# Substitutions in a minibinder against a DUF424 protein

The target is a DUF424 domain-containing protein from Nitrososphaerota.

Target sequence: MLFSTKVISASGNLMLNICDPELVDKTLHDGDTKIKINPNYYAERNVDEHEAKTLLTQCNSINMVGEKTVSLAIGLGIGSEKSIRRIEGVPFLIVFKM

Starting binder sequence: QSFRDKIIELIKLISEKLRTKESKKKIRKLIEKFLESDGDDDDIFDAVHEVQDIFDKFPDSAEIVVRVIFLFFAVPKGNPDALDELKKRLQ

Predicted starting complex, target first:
């Protein structure tokens, strides 16, 4: 099982962008607003589930898209189902660990 | 590192990494919009996706994107000193 990821580093902080690989490059509509799951932001490396869990645990900020990705994080106790926003049935979850 | 120091570093990075008035203006407006908002989950979601759109157009902005998002979470809501300082530095 693979996850599409990109880690962005700034001033000692790590931001993980992670999504279900099949969603990369798709455009979703939230009313009149378009949201693109941009490969430049989400698709630097594909990683397996074990590495995805490591990244989810290590990174300070996590932007997540997709059922597999969000379910993995929730199962680790990262993030809350109450904060999931669904756009065309696709779950989005943003977690910030201060 | 103080909040003031984080803002000064962000302004310096914006000046170094964003080459056009358009890109600088987009980042400034986004930060101002966030600082004037209530900062609920919908506002944060919208801000993150606007930042992602900026990154798509200006790939060299990756560090700025990260710092803007961390700033959104670090600035106490309704803190007028933080808002005023940020507006001064983004001119």
């Amino acid at each position: 099982m693979l996850f599409s990821t990109k880690v962005i580093s700034a001033s000692g902080n790590l931001m993980l962008n992670i999504c279900d690989p099949e969603l990369v490059d798709k455009t979703l509509h939230d009313g009149d607003t378009k949201i693109k799951i941009n490969p430049n932001y989400y698709a630097e490396r594909n990683v397996d589930e074990h590495e995805a869990k490591t990244l989810l645990t290590q990174c300070n900020s996590i932007n997540m898209v997709g059922e597999k990705t969000v379910s993995l994080a929730i199962g680790l106790g990262i993030g809350s189902e109450k904060s999931i926003r669904r756009i065309e049935g696709v779950p989005f979850l943003i977690v910030f660990k201060m | 590192q103080s909040f003031r120091d984080k803002i000064i570093e962000l302004i310096k990075l914006i000046s170094e990494k964003l080459r056009t008035k358009e890109s600088k203006k987009k980042i400034r407006k986004l930060i101002e919009k966030f600082l004037e908002s209530d900062g609920d989950d919908d506002d944060i979601f919208d801000a993150v996706h606007e930042v992602q759109d900026i990154f798509d157009k200006f790939p060299d902005s990756a560090e700025i994107v990260v710092r803007v998002i961390f700033l959104f979470f670090a600035v106490p809501k309704g803190n007028p000193d933080a808002l005023d300082e940020l507006k001064k530095r983004l001119q």

Every structure and outcome here comes from computational prediction, and none from measurement.

## p.Asp56Met and p.Phe73Leu

Will these substitutions let the binder engage the target more strongly? No, the prediction is less strongly. They remove a charge from a binder loop and an aromatic ring from helix 4. Neither version can be placed reliably on the target, so no contacts explain the difference. The starting design remains the incumbent, the best so far, on which each new variant is built.

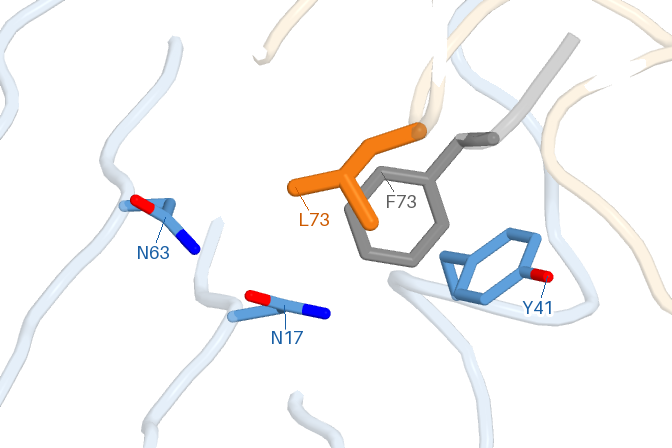
The p.Phe73Leu site near target Asn17, Tyr41 and Asn63, with the old binder laid onto the new pose, the old side chain gray, the new one orange and target residues blue. In every panel, a dashed line is a polar contact in that particular model; the discussion ignores those that don't recur across predictions.

## p.Val48Ala, p.Phe55Tyr, p.Asp56Arg and p.Val65Ala

Does this set confer improved recognition of the target? No, predicted recognition worsens. Valines in helices 3 and 4 shrink, a helix 3 ring gains a hydroxyl, and the loop charge reverses. The binder's placement is still too uncertain to suggest a cause, and the variant is dropped.

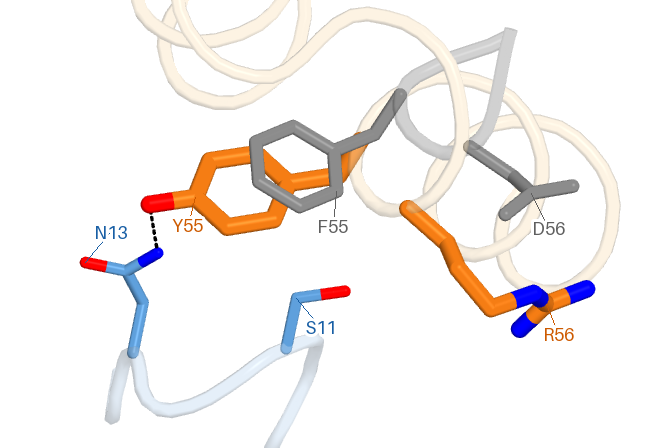
The p.Phe55Tyr and p.Asp56Arg sites with target Ser11 and Asn13, the old binder laid onto the new pose.

## p.Asp41Met, p.Gln52Phe, p.Phe55Tyr and p.Arg67Val

In which direction, if any, does binding move for this variant? Downward: modelled binding deteriorates. Helices 3 and 4 trade polar side chains for hydrophobic ones, yet no dependable docking emerges to interpret. The starting design stays.

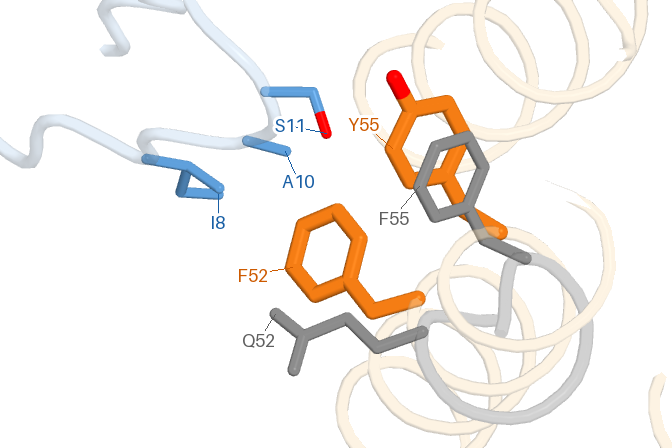
The p.Gln52Phe and p.Phe55Tyr sites with target Ile8, Ala10 and Ser11, the old binder laid onto the new pose.

## p.Phe45Met and p.Glu63Thr

Is binding increased, decreased or unchanged by this pair? Decreased, according to the prediction. A helix 3 ring becomes a flexible chain, and helix 4 loses a negative charge. With the complex unresolved before and after, the reason is unknown. Neither substitution is kept.

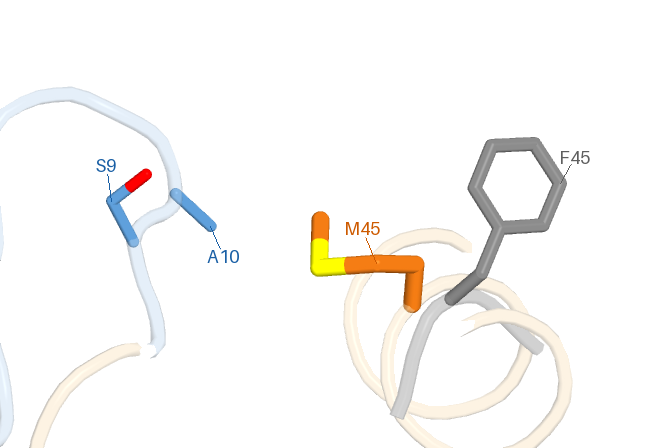
The p.Phe45Met site with target Ser9 and Ala10, the old binder laid onto the new pose.

## p.Phe45Val and p.Gln52Asn

Does binding drop with this variant? Yes, it is predicted to drop. Both helix 3 side chains become smaller, but the binder again finds no settled position from which to read contacts. The incumbent is unchanged.

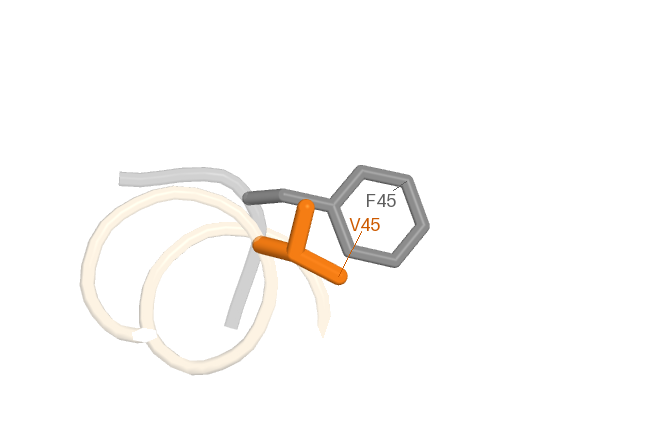
The p.Phe45Val site, the old binder laid onto the new pose, with no target residue near enough to draw.

## p.Asp46Arg and p.Arg67Leu

Will this pair let the binder engage the target more strongly? Yes, more strongly in the prediction, and a credible complex now appears. Binder Arg46, in helix 3, forms a salt bridge with target Asp30, although it also lies near the like charge of target Arg85. Binder Leu67, in helix 4, makes no consistent contact.

The original aspartate would probably repel target Asp30, which makes the charge reversal an appealing explanation, but the substitutions are not tested separately. Both enter the new incumbent.

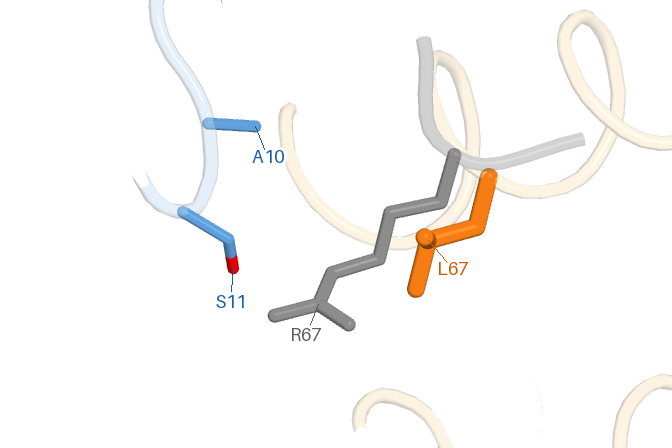
The p.Arg67Leu site with target Ala10 and Ser11.

## p.Gln52Ala

Does this substitution confer improved recognition? No, modelled recognition worsens. Binder Gln52, in helix 3, rests against Tyr41 in a target loop, and with alanine the whole binder loses its reliable placement. A methyl group is probably too short to maintain that contact. Gln52 is retained.

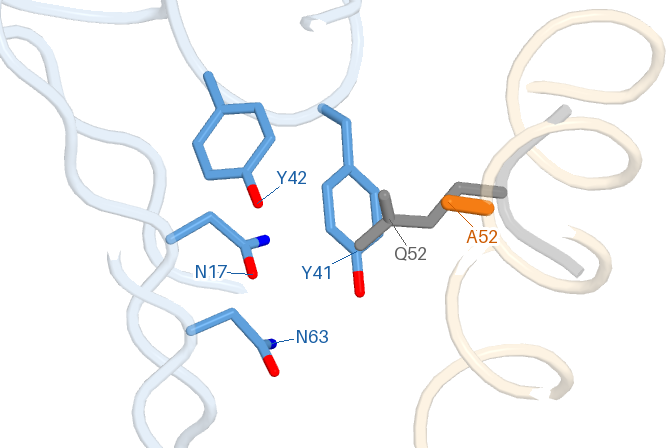
The p.Gln52Ala site with target Asn17, Tyr41, Tyr42 and Asn63.

## p.His49Tyr

Which way, if either, does this substitution move binding? Upward: predicted binding improves. Binder His49, in helix 3, lies against the target strand residues Ile35 and Phe92. Tyrosine keeps those contacts and adds a hydrogen bond to target Tyr42. The gain could come from that bond or from a larger, less polar ring suiting the hydrophobic patch. Tyr49 joins the incumbent.

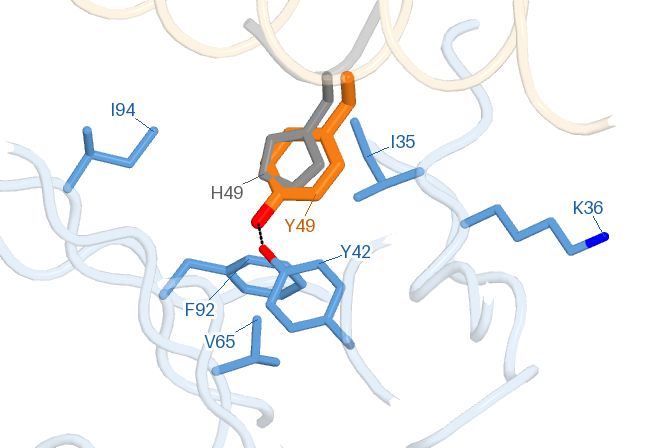
The p.His49Tyr site with target Ile35, Tyr42 and Phe92 among its neighbors.

## p.Val66Gly and p.Phe70Thr

Do these substitutions leave binding increased, decreased or unchanged? Increased, in the prediction. In helix 4, binder Val66 presses against target Ile8, Ala10 and Met15, which glycine only grazes. Binder Phe70 meets target Asn13 and Phe96, whereas threonine just brushes Met15.

Thinner contacts do not explain an improvement. Smaller side chains may let the helix settle more comfortably, but that is conjecture, and neither can be credited alone. Both are carried forward.

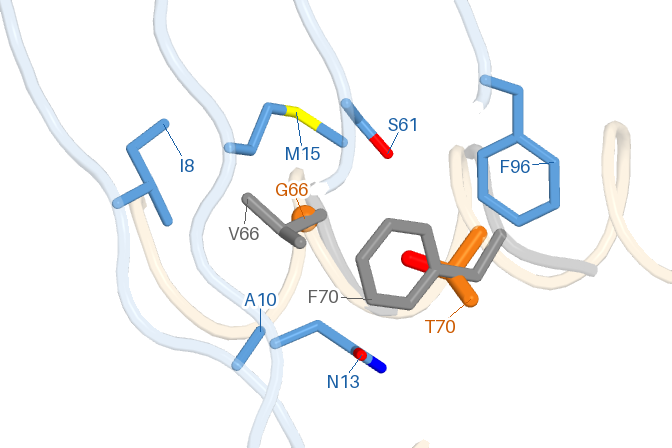
The p.Val66Gly and p.Phe70Thr sites with target Ile8, Ala10, Asn13, Met15 and Phe96.

## p.Leu13Val, p.Phe45His, p.Asp56Gly and p.Phe73Tyr

Does binding drop for this variant? Yes, predicted binding drops sharply. Binder Phe45 sits among target Ile35, Arg85, Ile87, Phe92 and Ile94, and histidine keeps only Arg85 and Ile94. In the binder loop, Asp56 forms a salt bridge with target Lys36 and hydrogen bonds with Asn38 and Asn40, while glycine offers just a backbone bond to Asn38.

Binder Val13, in helix 1, skims target Ser11 as leucine does, and Tyr73 preserves contact with target Ile94 and Phe96. Elsewhere, binder Ala62 reaches target Tyr41, and binder Asp42 packs less against target Arg85. The losses at 45 and 56 are the likeliest causes, and the incumbent stands.

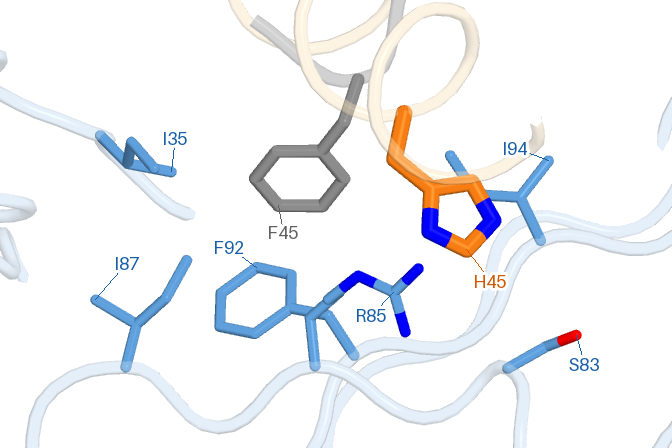
The p.Phe45His site with target Ile35, Arg85, Ile87, Phe92 and Ile94.

## p.Asp42Met and p.Phe73Ile

Will these substitutions let the binder engage the target more strongly? No, less strongly, as modelled. Methionine at binder position 42, in helix 3, still touches target Arg85 but cannot form the aspartate's salt bridge. Binder Ile73 keeps target Ile94 and Phe96 as neighbors.

Binder Arg46 moves clear of the like charge on target Arg85, but binder Phe45 slips off target Ile35 and Ile87. The missing charge pair and looser hydrophobic fit plausibly outweigh that relief. The variant is set aside.

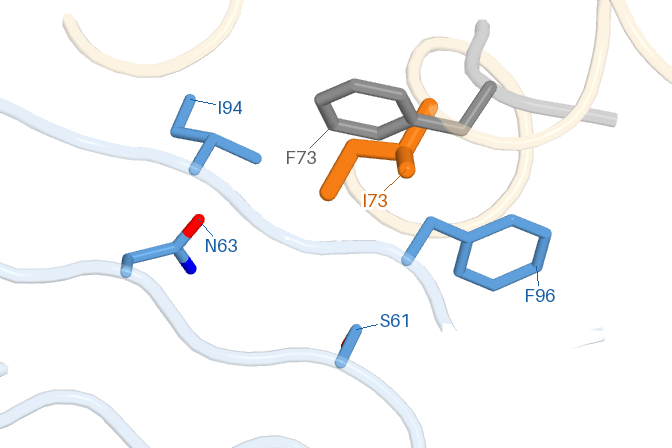
The p.Phe73Ile site with target Ser61, Asn63, Ile94 and Phe96.

## p.Tyr49Thr, p.Phe55Leu, p.Asp56Glu and p.Glu63Asp

Does this combination confer improved recognition? No, predicted recognition worsens greatly, and the binder no longer docks dependably. In the incumbent, Tyr49 covers target Ile35 and Phe92, Phe55 grazes target Tyr41, Asp56 bonds to target Lys36, Asn38 and Asn40, and Glu63 touches target Ala10.

Losing the ring at 49 is a natural suspect. The acidic swaps preserve charge but alter reach, which may also matter. None of these is adopted.

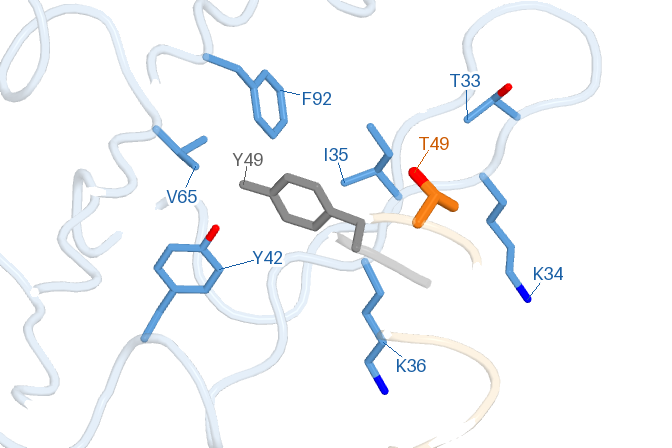
The p.Tyr49Thr site with target Ile35, Tyr42 and Phe92 among its neighbors.

## p.Phe45His and p.Phe73Met

In which direction, if any, does this pair shift binding? Downward: computed binding deteriorates. This time binder His45 keeps most of the phenylalanine's partners, losing target Ile94 and gaining a hydrogen bond to target Arg85. Binder Met73 retains target Ile94 and Phe96 and adds Ser61.

The new contacts bring no net benefit, perhaps because a polar ring and a flexible chain cover this hydrophobic surface less well than phenylalanines do. The incumbent keeps both phenylalanines.

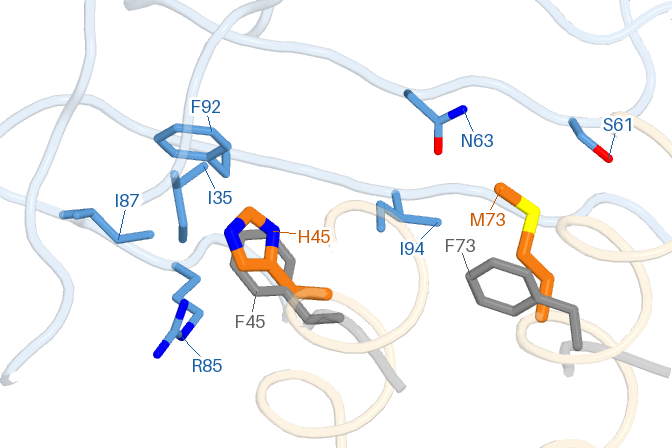
The p.Phe45His and p.Phe73Met sites with target Ile35, Ser61, Arg85, Ile87, Phe92 and Ile94.

## p.Arg89Leu

Is binding increased, decreased or unchanged here? It is predicted to decrease. Neither arginine nor leucine at this helix 5 position touches the target consistently, and the only contact change is a new hydrogen bond from binder Asp41 to target Ser83. The contacts do not account for the decline. Arg89 stays.

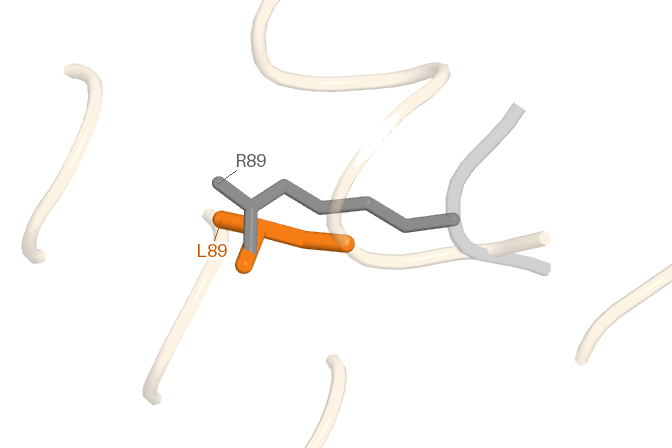
The p.Arg89Leu site, with no target residue close enough to draw.

## p.Gln52Asp and p.Phe73Leu

Does binding drop with this pair? Yes, it drops steeply in the prediction, and the binder's position becomes uncertain. The incumbent sets Gln52 against target Tyr41 and Phe73 against target Ile94 and Phe96. A short, charged aspartate may serve Tyr41 poorly, consistent with the alanine result, though the lost ring at 73 could share the blame. Both substitutions are discarded.

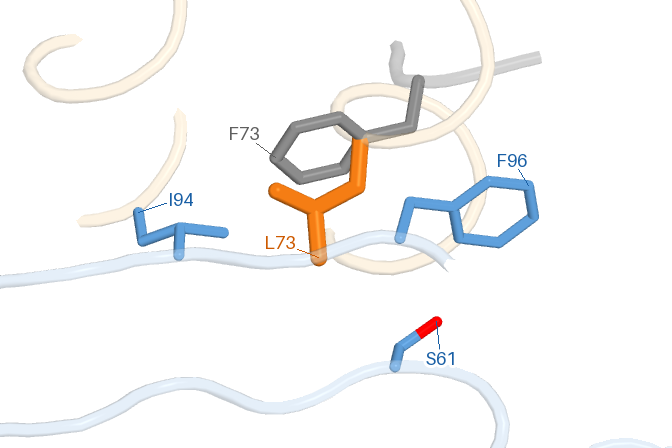
The p.Phe73Leu site with target Ser61, Ile94 and Phe96.

## p.Glu63Phe and p.Ile69Glu

Will these helix 4 substitutions let the binder engage the target more strongly? No, far less strongly by prediction. Binder Phe63 adds target Ile8 to the glutamate's contact with Ala10. Binder Glu69 gives up the isoleucine's contact with target Met15 and hydrogen bonds to target Asn63 instead. As seen earlier, binder Ala62 gains target Tyr41 while Asp42 packs less against target Arg85.

Putting a charge beside a hydrophobic surface is probably costly, although the bulky new ring cannot be ruled out. The incumbent holds.

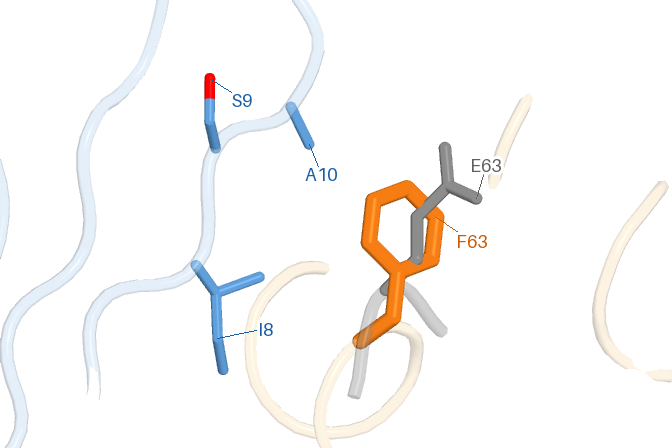
The p.Glu63Phe site with target Ile8, Ser9 and Ala10.

## p.Tyr49Phe, p.Gln52Met, p.Asp53Asn and p.Ala82Gly

Does this set confer improved recognition? Yes, predicted recognition improves. Binder Phe49 keeps target Ile35 and Phe92 and now lies against Tyr42 instead of hydrogen bonding to it, so the hydroxyl appears dispensable. Binder Met52 spans target Tyr41 and Tyr42, where glutamine reaches only Tyr41. Binder Asn53, unlike the aspartate, hydrogen bonds to the backbone of target Lys34. Position 82, in helix 5, has no regular contact either way.

Binder Glu50 also gains a hydrogen bond to target Thr33, and the backbone of binder Phe55 gains one to target Tyr41. Near target Arg85, binder Asp42 packs less closely and Arg46 escapes the like charge. Helix 3 seems to fit better overall, though no single substitution can claim the gain. All four pass into the incumbent.

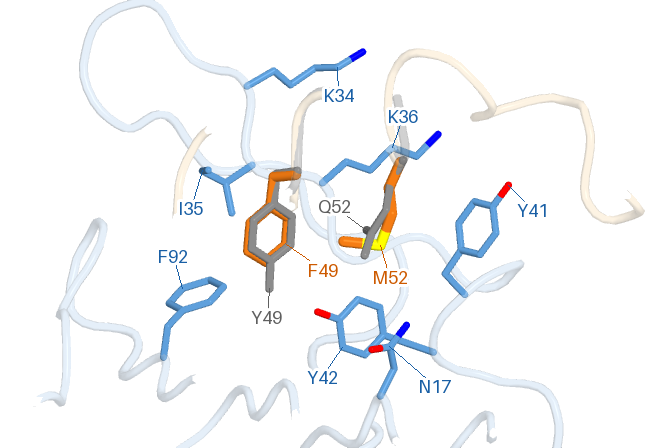
The p.Tyr49Phe and p.Gln52Met sites with target Lys34, Ile35, Tyr41, Tyr42 and Phe92.

## p.Lys33Glu, p.Phe45Leu, p.Arg46Leu and p.Glu63Asn

Which way, if either, does binding move for this variant? Downward: modelled binding deteriorates severely, and the binder shifts on the target. Binder Leu46 loses the arginine's salt bridge to target Asp30 and its contact with Thr33. Binder Leu45 no longer reaches target Ile35 or Ile87. Binder Glu33, in helix 2, loses a faint touch on target Thr33, and binder Asn63 leaves target Ala10.

The hydrogen bonds from binder Glu50 and Asn53 also vanish, although Asp42 again leans on target Arg85. Weakening the adjacent anchors at 45 and 46 probably unseats helix 3. The variant is not kept.

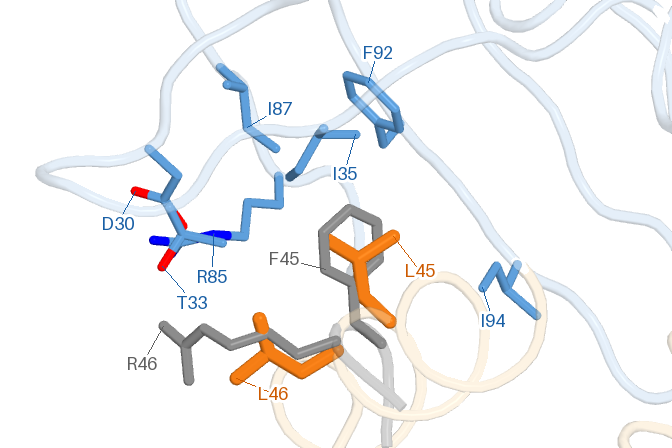
The p.Phe45Leu and p.Arg46Leu sites with target Asp30, Thr33, Ile35, Arg85, Ile87, Phe92 and Ile94.

## p.Glu36Lys and p.Thr70Met

Is binding increased, decreased or unchanged by these substitutions? Essentially unchanged, as predicted. Binder position 36, in helix 2, makes no lasting contact with either charge. Binder Met70 meets target Asn13 and Phe96, where threonine only brushes Met15, and binder Lys6 picks up target Met98.

Meanwhile, binder Asp56 loses its salt bridge to target Lys36 and a hydrogen bond to Asn38, and binder Leu67 leaves target Ser11. Gains and losses may cancel, and the incumbent remains.

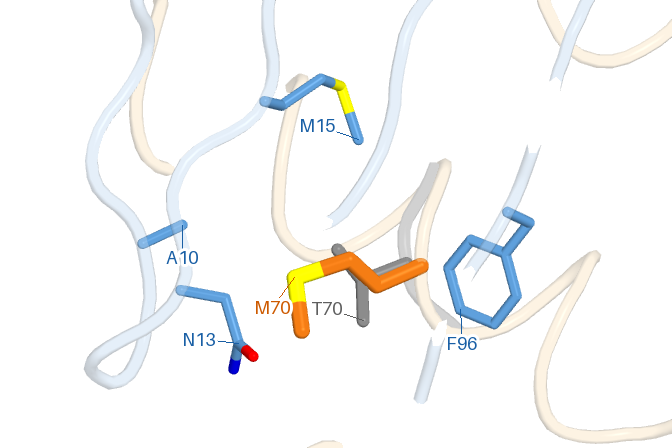
The p.Thr70Met site with target Ala10, Asn13, Met15 and Phe96.

## What this target wants from a binder

The best design carries p.Asp46Arg, p.His49Phe, p.Gln52Met, p.Asp53Asn, p.Val66Gly, p.Arg67Leu, p.Phe70Thr and p.Ala82Gly. It is predicted to bind far better than the starting design, with a confidently modelled interface.

Final binder sequence: QSFRDKIIELIKLISEKLRTKESKKKIRKLIEKFLESDGDDDDIFRAVFEVMNIFDKFPDSAEIVGLVITLFFAVPKGNPDGLDELKKRLQ

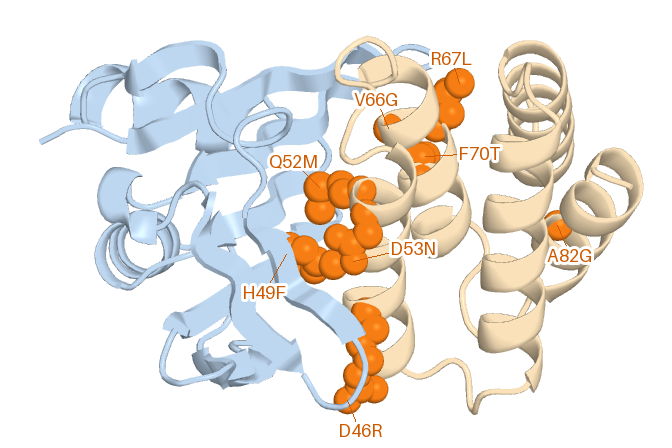
The whole final complex, with the target pale blue, the binder pale orange and side chains that differ from the start as orange spheres.

The predictions favor a hydrophobic face on binder helix 3. Phe45 covers target Ile35, Ile87, Phe92 and Ile94, with Val48 also on Ile94. Position 49 suits a six-membered aromatic ring, and position 52 a long, uncharged chain such as methionine against target Tyr41 and Tyr42.

Around that face, they favor matched polar partners: binder Asp42 with target Arg85, Arg46 with target Asp30, Glu50 with target Thr33, and Asn53 with the backbone of target Lys34. In the following loop, binder Asp56 engages target Lys36, Asn38 and Asn40.

On helix 4, they favor hydrophobic Ile69 against target Met15 and Phe73 against target Ile94 and Phe96, while Glu63 and Leu67 rest on target Ala10. Small residues at 66 and 70 do well together, though there is also room for methionine at 70.

The predictions discourage shortening binder residue 52, removing the ring at 49, placing a charge at 69, disturbing the salt bridges at 42, 46 and 56, or replacing Phe45 or Phe73. Most of these cautions rest on variants with several substitutions, so the share of each position remains an inference.